Interviewer: What is the target, and where is the site?

Designer: It is a DUF2442 domain-containing protein from the PVC group, possibly just one domain of it. The site spans helices, strands and loops, mixing aromatic and charged side chains.

Interviewer: The target sequence is MNYDVVTVEHVDGLRLKLSFADGASGEVDFKPFIDKGGVFSVLLDVEQFKLYSIDPDWNTITWNDGELDIAPETLYFEATGAWPNKEQILNVAETPPEYGSSSSK

The starting nanobody is QVQLVESGGGLVQAGGSLRLSCAASGITIDGFSMGWYRQAPGKERELVAGITFLNGKTYYADSVKGRFTISRDNAKNTVYLQMNSLKPEDTAVYYCAAFPFLRGESDYWGQGTQVTVSS

How do they meet?

Designer: Numbering sequentially along each chain, the binder's CDR2 lies against target Phe33, Phe77 and Glu78, while CDR3 reaches target Phe33, Asp69 and Trp83. All structures and outcomes here are computed, with no binding measurements behind them.

Interviewer: What does Phe101Arg do in the binder's CDR3?

Designer: Predicted affinity falls sharply, and no reliable pose emerges. The phenylalanine packs against target Phe30, Phe33, Ile70 and Thr74, a largely nonpolar patch that probably accommodates a charge poorly.

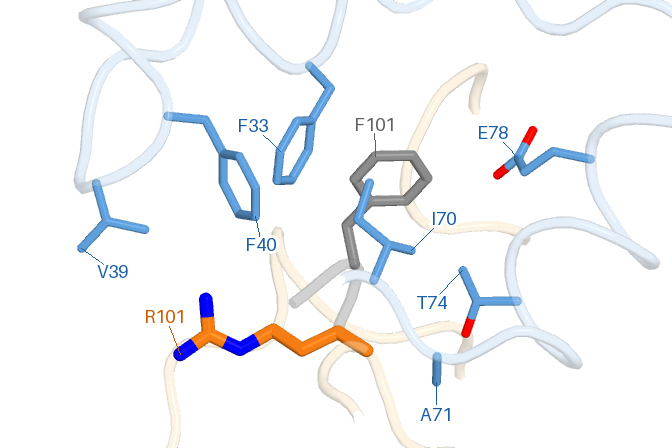
Phe101Arg near target Phe33, Ile70 and Thr74, with the old side chain gray, the new one orange and target residues blue. These views use one predicted model apiece and draw its polar contacts as dashes; some don't hold up in repeat predictions, and the text doesn't count them.

Interviewer: And Gly50Trp, in CDR2?

Designer: It is predicted to be damaging. Glycine only grazes target Phe77, and tryptophan leaves the pose uncertain, perhaps for lack of room.

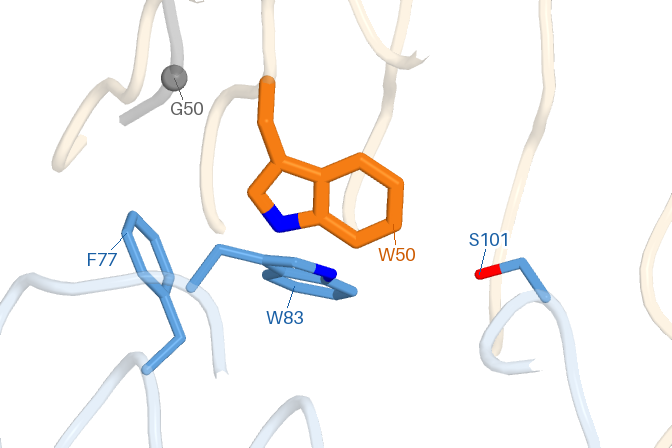
Gly50Trp beside target Phe77 and Trp83.

Interviewer: What about Asn55Gln in the same loop?

Designer: Predicted affinity rises, making this the best design so far. Asparagine hydrogen-bonds to target Glu27 and Glu78, whereas the longer glutamine merely brushes them. Binder Lys57 gains a bond to target Glu78's backbone, but binder Ser33 loses its bond to that residue, so the contacts hardly explain the gain.

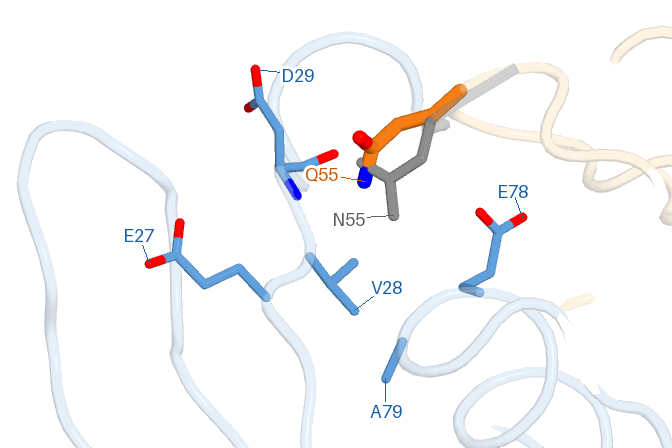
Asn55Gln near target Glu27, Val28 and Glu78.

Interviewer: Keeping Gln55, what of Ile51Val, Thr58Ser and Arg103Asn?

Designer: Together they lower predicted affinity. The first two positions scarcely reach the target. Asn103 keeps the backbone bond to target Asp69 but loses arginine's salt bridge, a plausible cause, though binder Lys57 also loses hydrogen bonds.

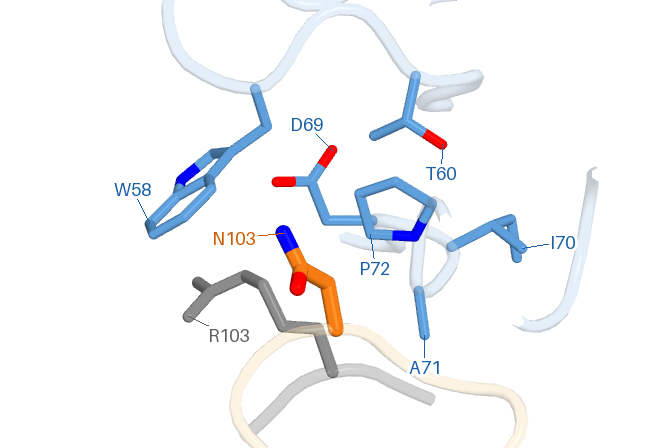
Arg103Asn near target Trp58 and Asp69.

Interviewer: Suppose Phe99Leu comes with Arg103Trp?

Designer: The pair is predicted to be severely damaging, with no dependable pose. Phe99 normally rests on target Trp83 and Lys86, and tryptophan cannot replace Arg103's charge pairing with target Asp69. Either substitution could contribute.

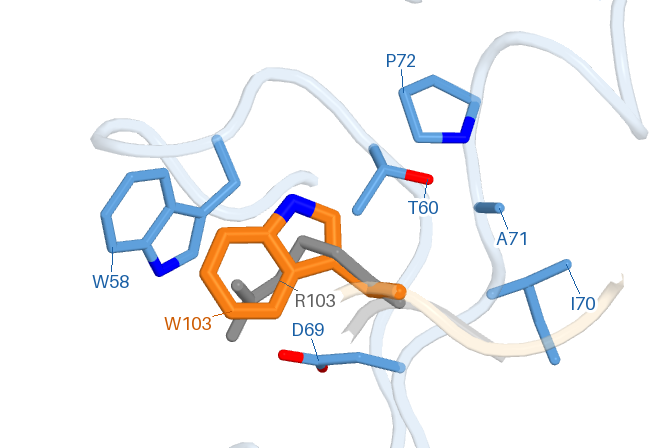
Arg103Trp near target Trp58, Asp69 and Pro72.

Interviewer: And Phe99Leu alone?

Designer: It is predicted to be tolerated, with little change, and Phe99 stays. In a shifted pose, leucine keeps target Trp83 and trades Lys86 for Glu73, Phe77 and Pro84. That points to Arg103Trp, or the combination, as the previous design's problem.

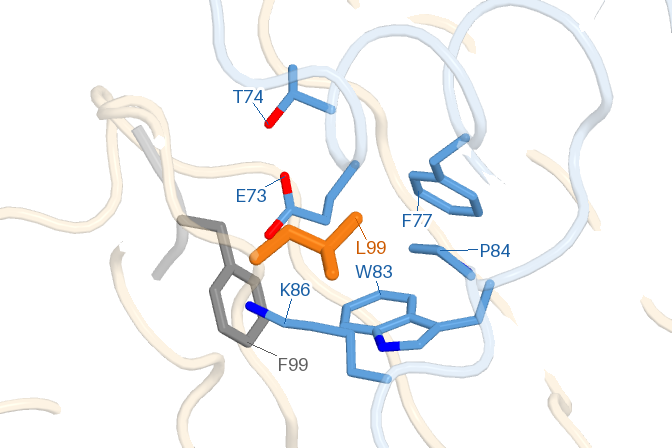
Phe99Leu among target Phe77, Trp83 and Pro84.

Interviewer: How do Gly50Gln, Phe101Tyr and Arg103Tyr fare?

Designer: Predicted affinity drops steeply, leaving no credible pose. They add bulk near target Phe77, bring a hydroxyl to the nonpolar patch and remove the charge facing target Asp69. Their effects cannot be separated.

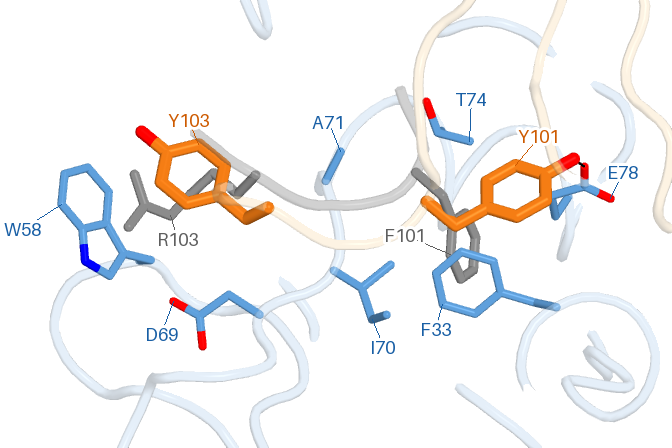
Phe101Tyr and Arg103Tyr near target Phe33, Trp58 and Asp69.

Interviewer: What about Phe53Leu, Lys57Arg and Pro100Asn?

Designer: This set is predicted to be advantageous and becomes the best design so far. The pose shifts. Leu53 gives up phenylalanine's packing on target Phe33 and Lys36 but keeps its backbone bond to Glu78. Arg57 retains target Glu78 and Gly81, and Asn100 still bonds through its backbone to target Thr74. No new contact accounts for the improvement.

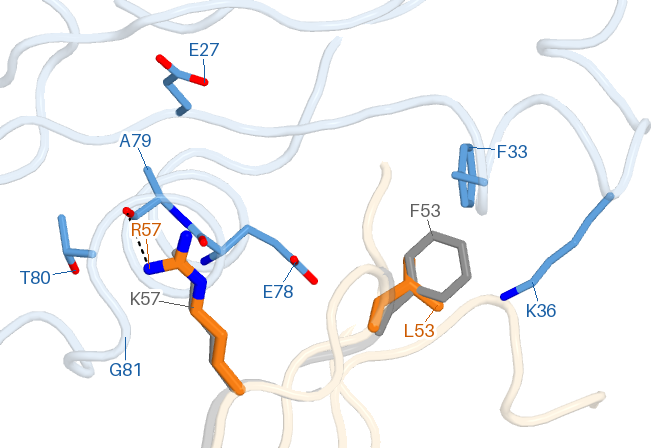
Lys57Arg and Phe53Leu near target Phe33, Glu78 and Gly81.

Interviewer: From there, what do Thr52Ser, Asn100Ala and Ser106Pro do?

Designer: Predicted affinity falls a long way, and the pose becomes unreliable. Thr52 normally packs on target Phe77 and Glu78, and Asn100 bonds to target Thr74. Ser106 has no steady contact, but proline there might distort CDR3. The culprit is unresolved.

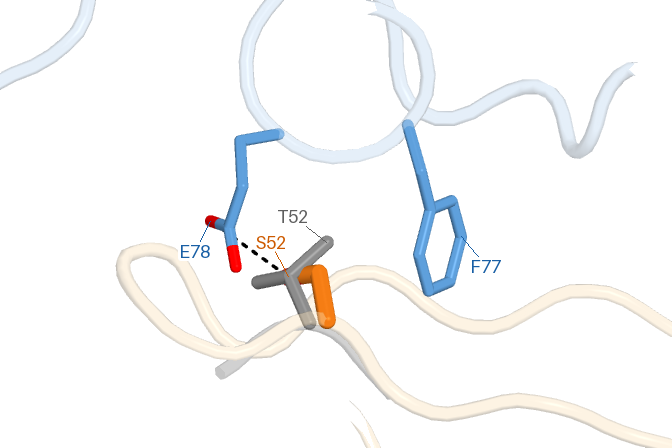
Thr52Ser beside target Phe77 and Glu78.

Interviewer: And Thr52Ser with Asn100Pro?

Designer: Here predicted affinity rises, and both carry forward in the best design so far. Ser52 keeps threonine's packing and adds a hydrogen bond to target Glu78, while the restored proline keeps the backbone bond to target Thr74. As the pose shifts, the binder's framework Tyr37 packs and hydrogen-bonds with target Trp83. Serine may fit better and proline may steady the loop, but neither is isolated.

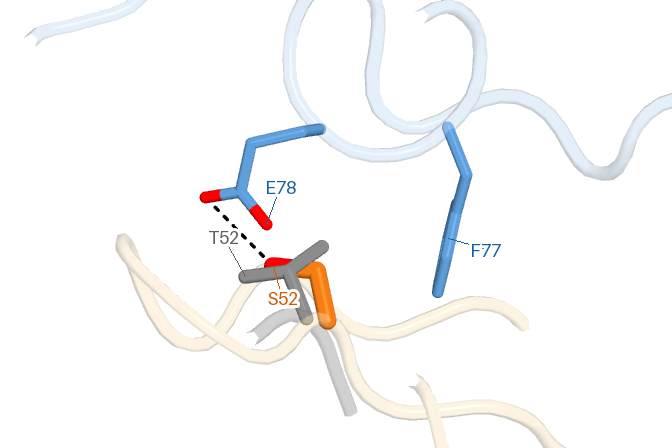
Thr52Ser next to target Phe77 and Glu78.

Interviewer: What happens with Arg103Ser?

Designer: It is predicted to be highly damaging. Serine hydrogen-bonds to the target backbone at Ile70 and Ala71, but loses the Asp69 salt bridge and the packing on Trp58. Arginine's reach and charge appear to matter more than those new bonds.

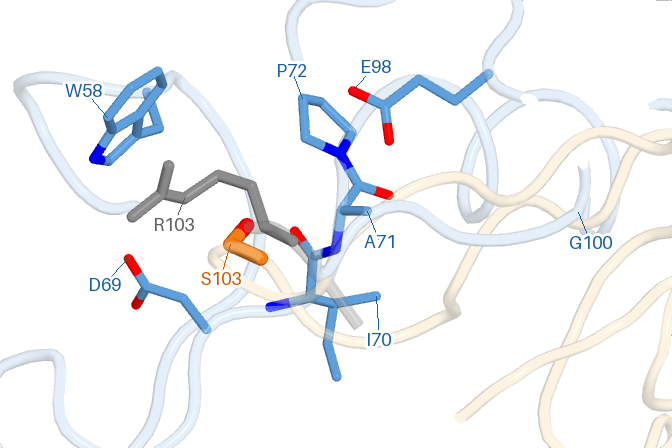
Arg103Ser near target Trp58, Asp69 and Ala71.

Interviewer: What does Phe99Leu do in this background?

Designer: Predicted affinity falls sharply. Leucine still touches target Trp83 and adds Pro84, but the pose moves, and binder Asp30, Leu54 and Arg57 lose contacts with target Lys36, Pro32 and Ala79, respectively. Its earlier tolerance seems to depend on the surrounding sequence.

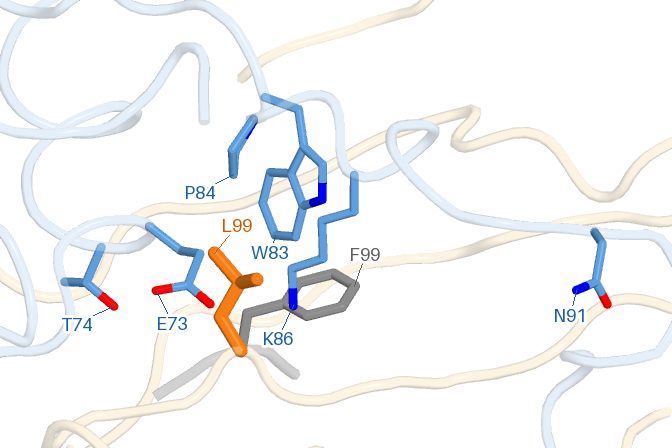
Phe99Leu beside target Trp83 and Pro84.

Interviewer: And Phe99Leu together with Phe101Leu?

Designer: That lowers predicted affinity. Leu99 spreads onto target Glu73, Phe77 and Pro84, while Leu101 keeps target Phe33 and Ile70 but loses Phe30 and Thr74, perhaps underfilling the patch. Binder Asp30 also loses its salt bridge to target Lys36.

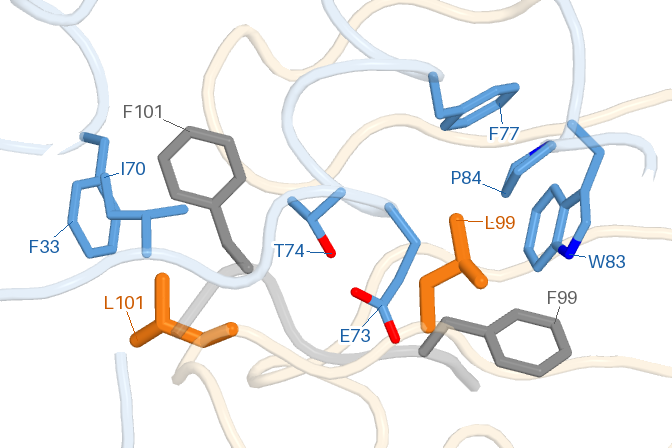
Phe101Leu and Phe99Leu near target Phe33, Ile70 and Trp83.

Interviewer: How about Gly31Phe in CDR1, with Leu53Pro?

Designer: The combination is predicted to be damaging. Phe31 gains packing on target Phe33 and Lys36, but Pro53 leaves Phe33 for Thr74 and loses the backbone bond to target Glu78. Proline has no amide hydrogen to donate, which may be the cost.

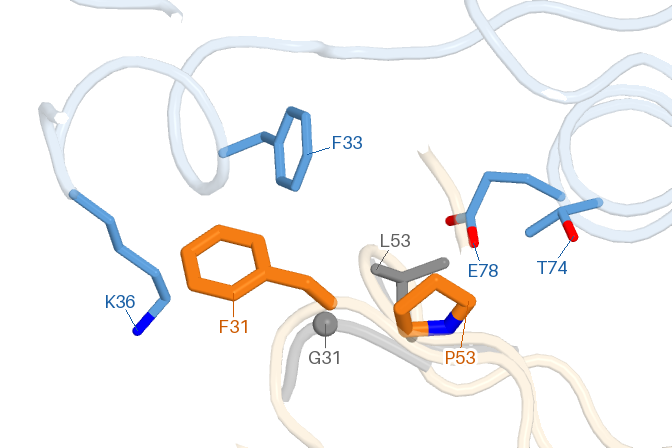
Leu53Pro and Gly31Phe near target Phe33, Lys36 and Glu78.

Interviewer: What follows from Ser52Thr, Leu54Ile and Asp107Glu?

Designer: A fall in predicted affinity. Ile54 keeps leucine's contacts, but Thr52 lacks the hydrogen bond to target Glu78, and Glu107 loses aspartate's salt bridge to target Lys86. Binder Tyr37 also leaves target Trp83. Even conservative substitutions can apparently upset polar geometry.

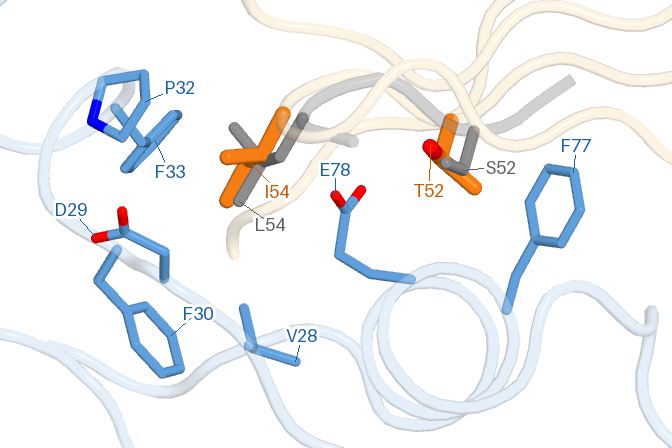
Leu54Ile and Ser52Thr near target Pro32, Phe33 and Glu78.

Interviewer: And Tyr59Lys, in CDR2?

Designer: Predicted affinity goes down. Both side chains pack on target Phe77 and Trp83, so the partners alone don't explain it. A flat ring probably suits those aromatics better than a flexible, charged chain.

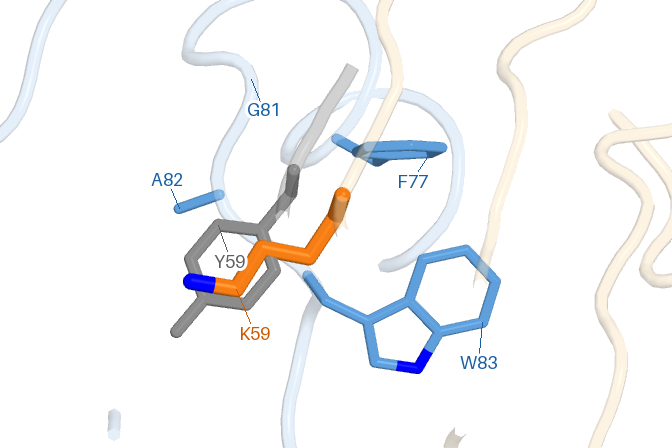
Tyr59Lys against target Phe77 and Trp83.

Interviewer: What about Thr28Ser with Phe99Leu?

Designer: They are predicted to be damaging. Binder position 28 has no steady contact either way. Leu99 again touches more of the target around Trp83, yet the pose shifts and binder Asp30 loses its salt bridge to target Lys36, suggesting that local gains come at a price elsewhere.

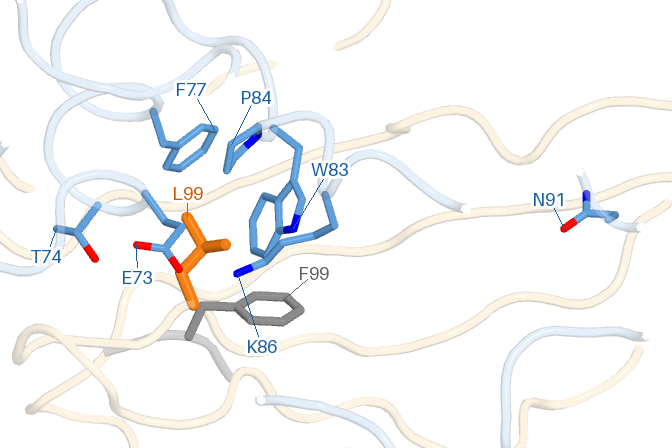
Phe99Leu near target Glu73, Phe77 and Trp83.

Interviewer: And Ser33Asp, Gly50Asn and Tyr59Asn?

Designer: Predicted affinity falls. Asp33 gains a hydrogen bond to target Thr74 but puts a negative charge near target Glu78. Asn50 packs on target Phe77 and Trp83, while Asn59 and binder Tyr37 both lose Trp83. Repulsion and lost aromatic packing could each contribute.

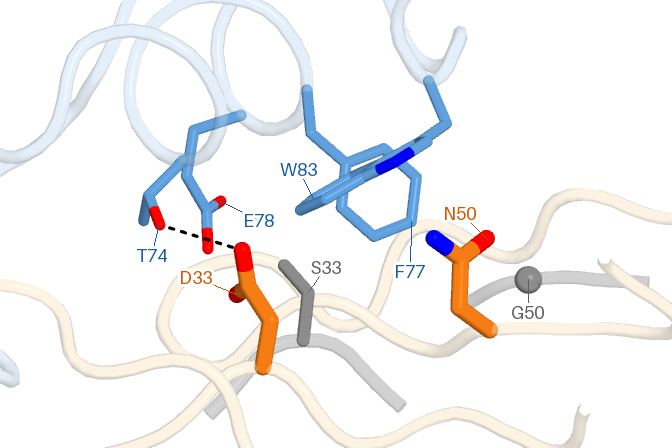
Ser33Asp and Gly50Asn near target Thr74, Phe77 and Glu78.

Interviewer: Which design is best overall?

Designer: The one carrying Thr52Ser, Phe53Leu, Asn55Gln and Lys57Arg, all in CDR2, with Pro100 restored. Its predicted affinity is far above the start's, and its interface is modelled with confidence.

Its sequence is QVQLVESGGGLVQAGGSLRLSCAASGITIDGFSMGWYRQAPGKERELVAGISLLQGRTYYADSVKGRFTISRDNAKNTVYLQMNSLKPEDTAVYYCAAFPFLRGESDYWGQGTQVTVSS

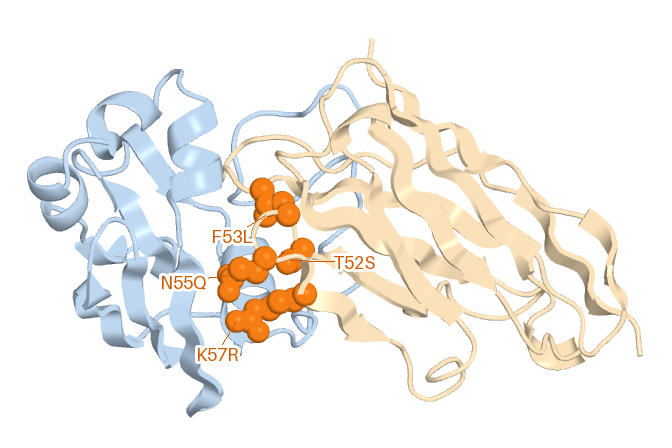
The final complex, with the target pale blue, the binder pale orange and side chains that differ from the start as orange spheres.

Interviewer: So what does this target want from a binder?

Designer: The predictions favor phenylalanine at binder position 101, against the nonpolar patch around target Phe33 and Ile70, and arginine at 103, reaching target Trp58 and Asp69. They favor aromatic Phe99 and Tyr59 on the binder, supported by Tyr37, around target Phe77 and Trp83. Target Glu78 is best met by a hydrogen-bonding CDR2, with a small hydroxyl at 52, leucines at 53 and 54, glutamine at 55 and arginine at 57, though only Gln55 is shown to help on its own. Binder Asp30 and Asp107 pair with target Lys36 and Lys86.

They disfavor bulk at binder position 50, charge at 101, lysine at 59 and loss of Arg103. On weaker evidence from combined substitutions, they also argue against proline at 53 and an acidic side chain at 33, close to target Glu78.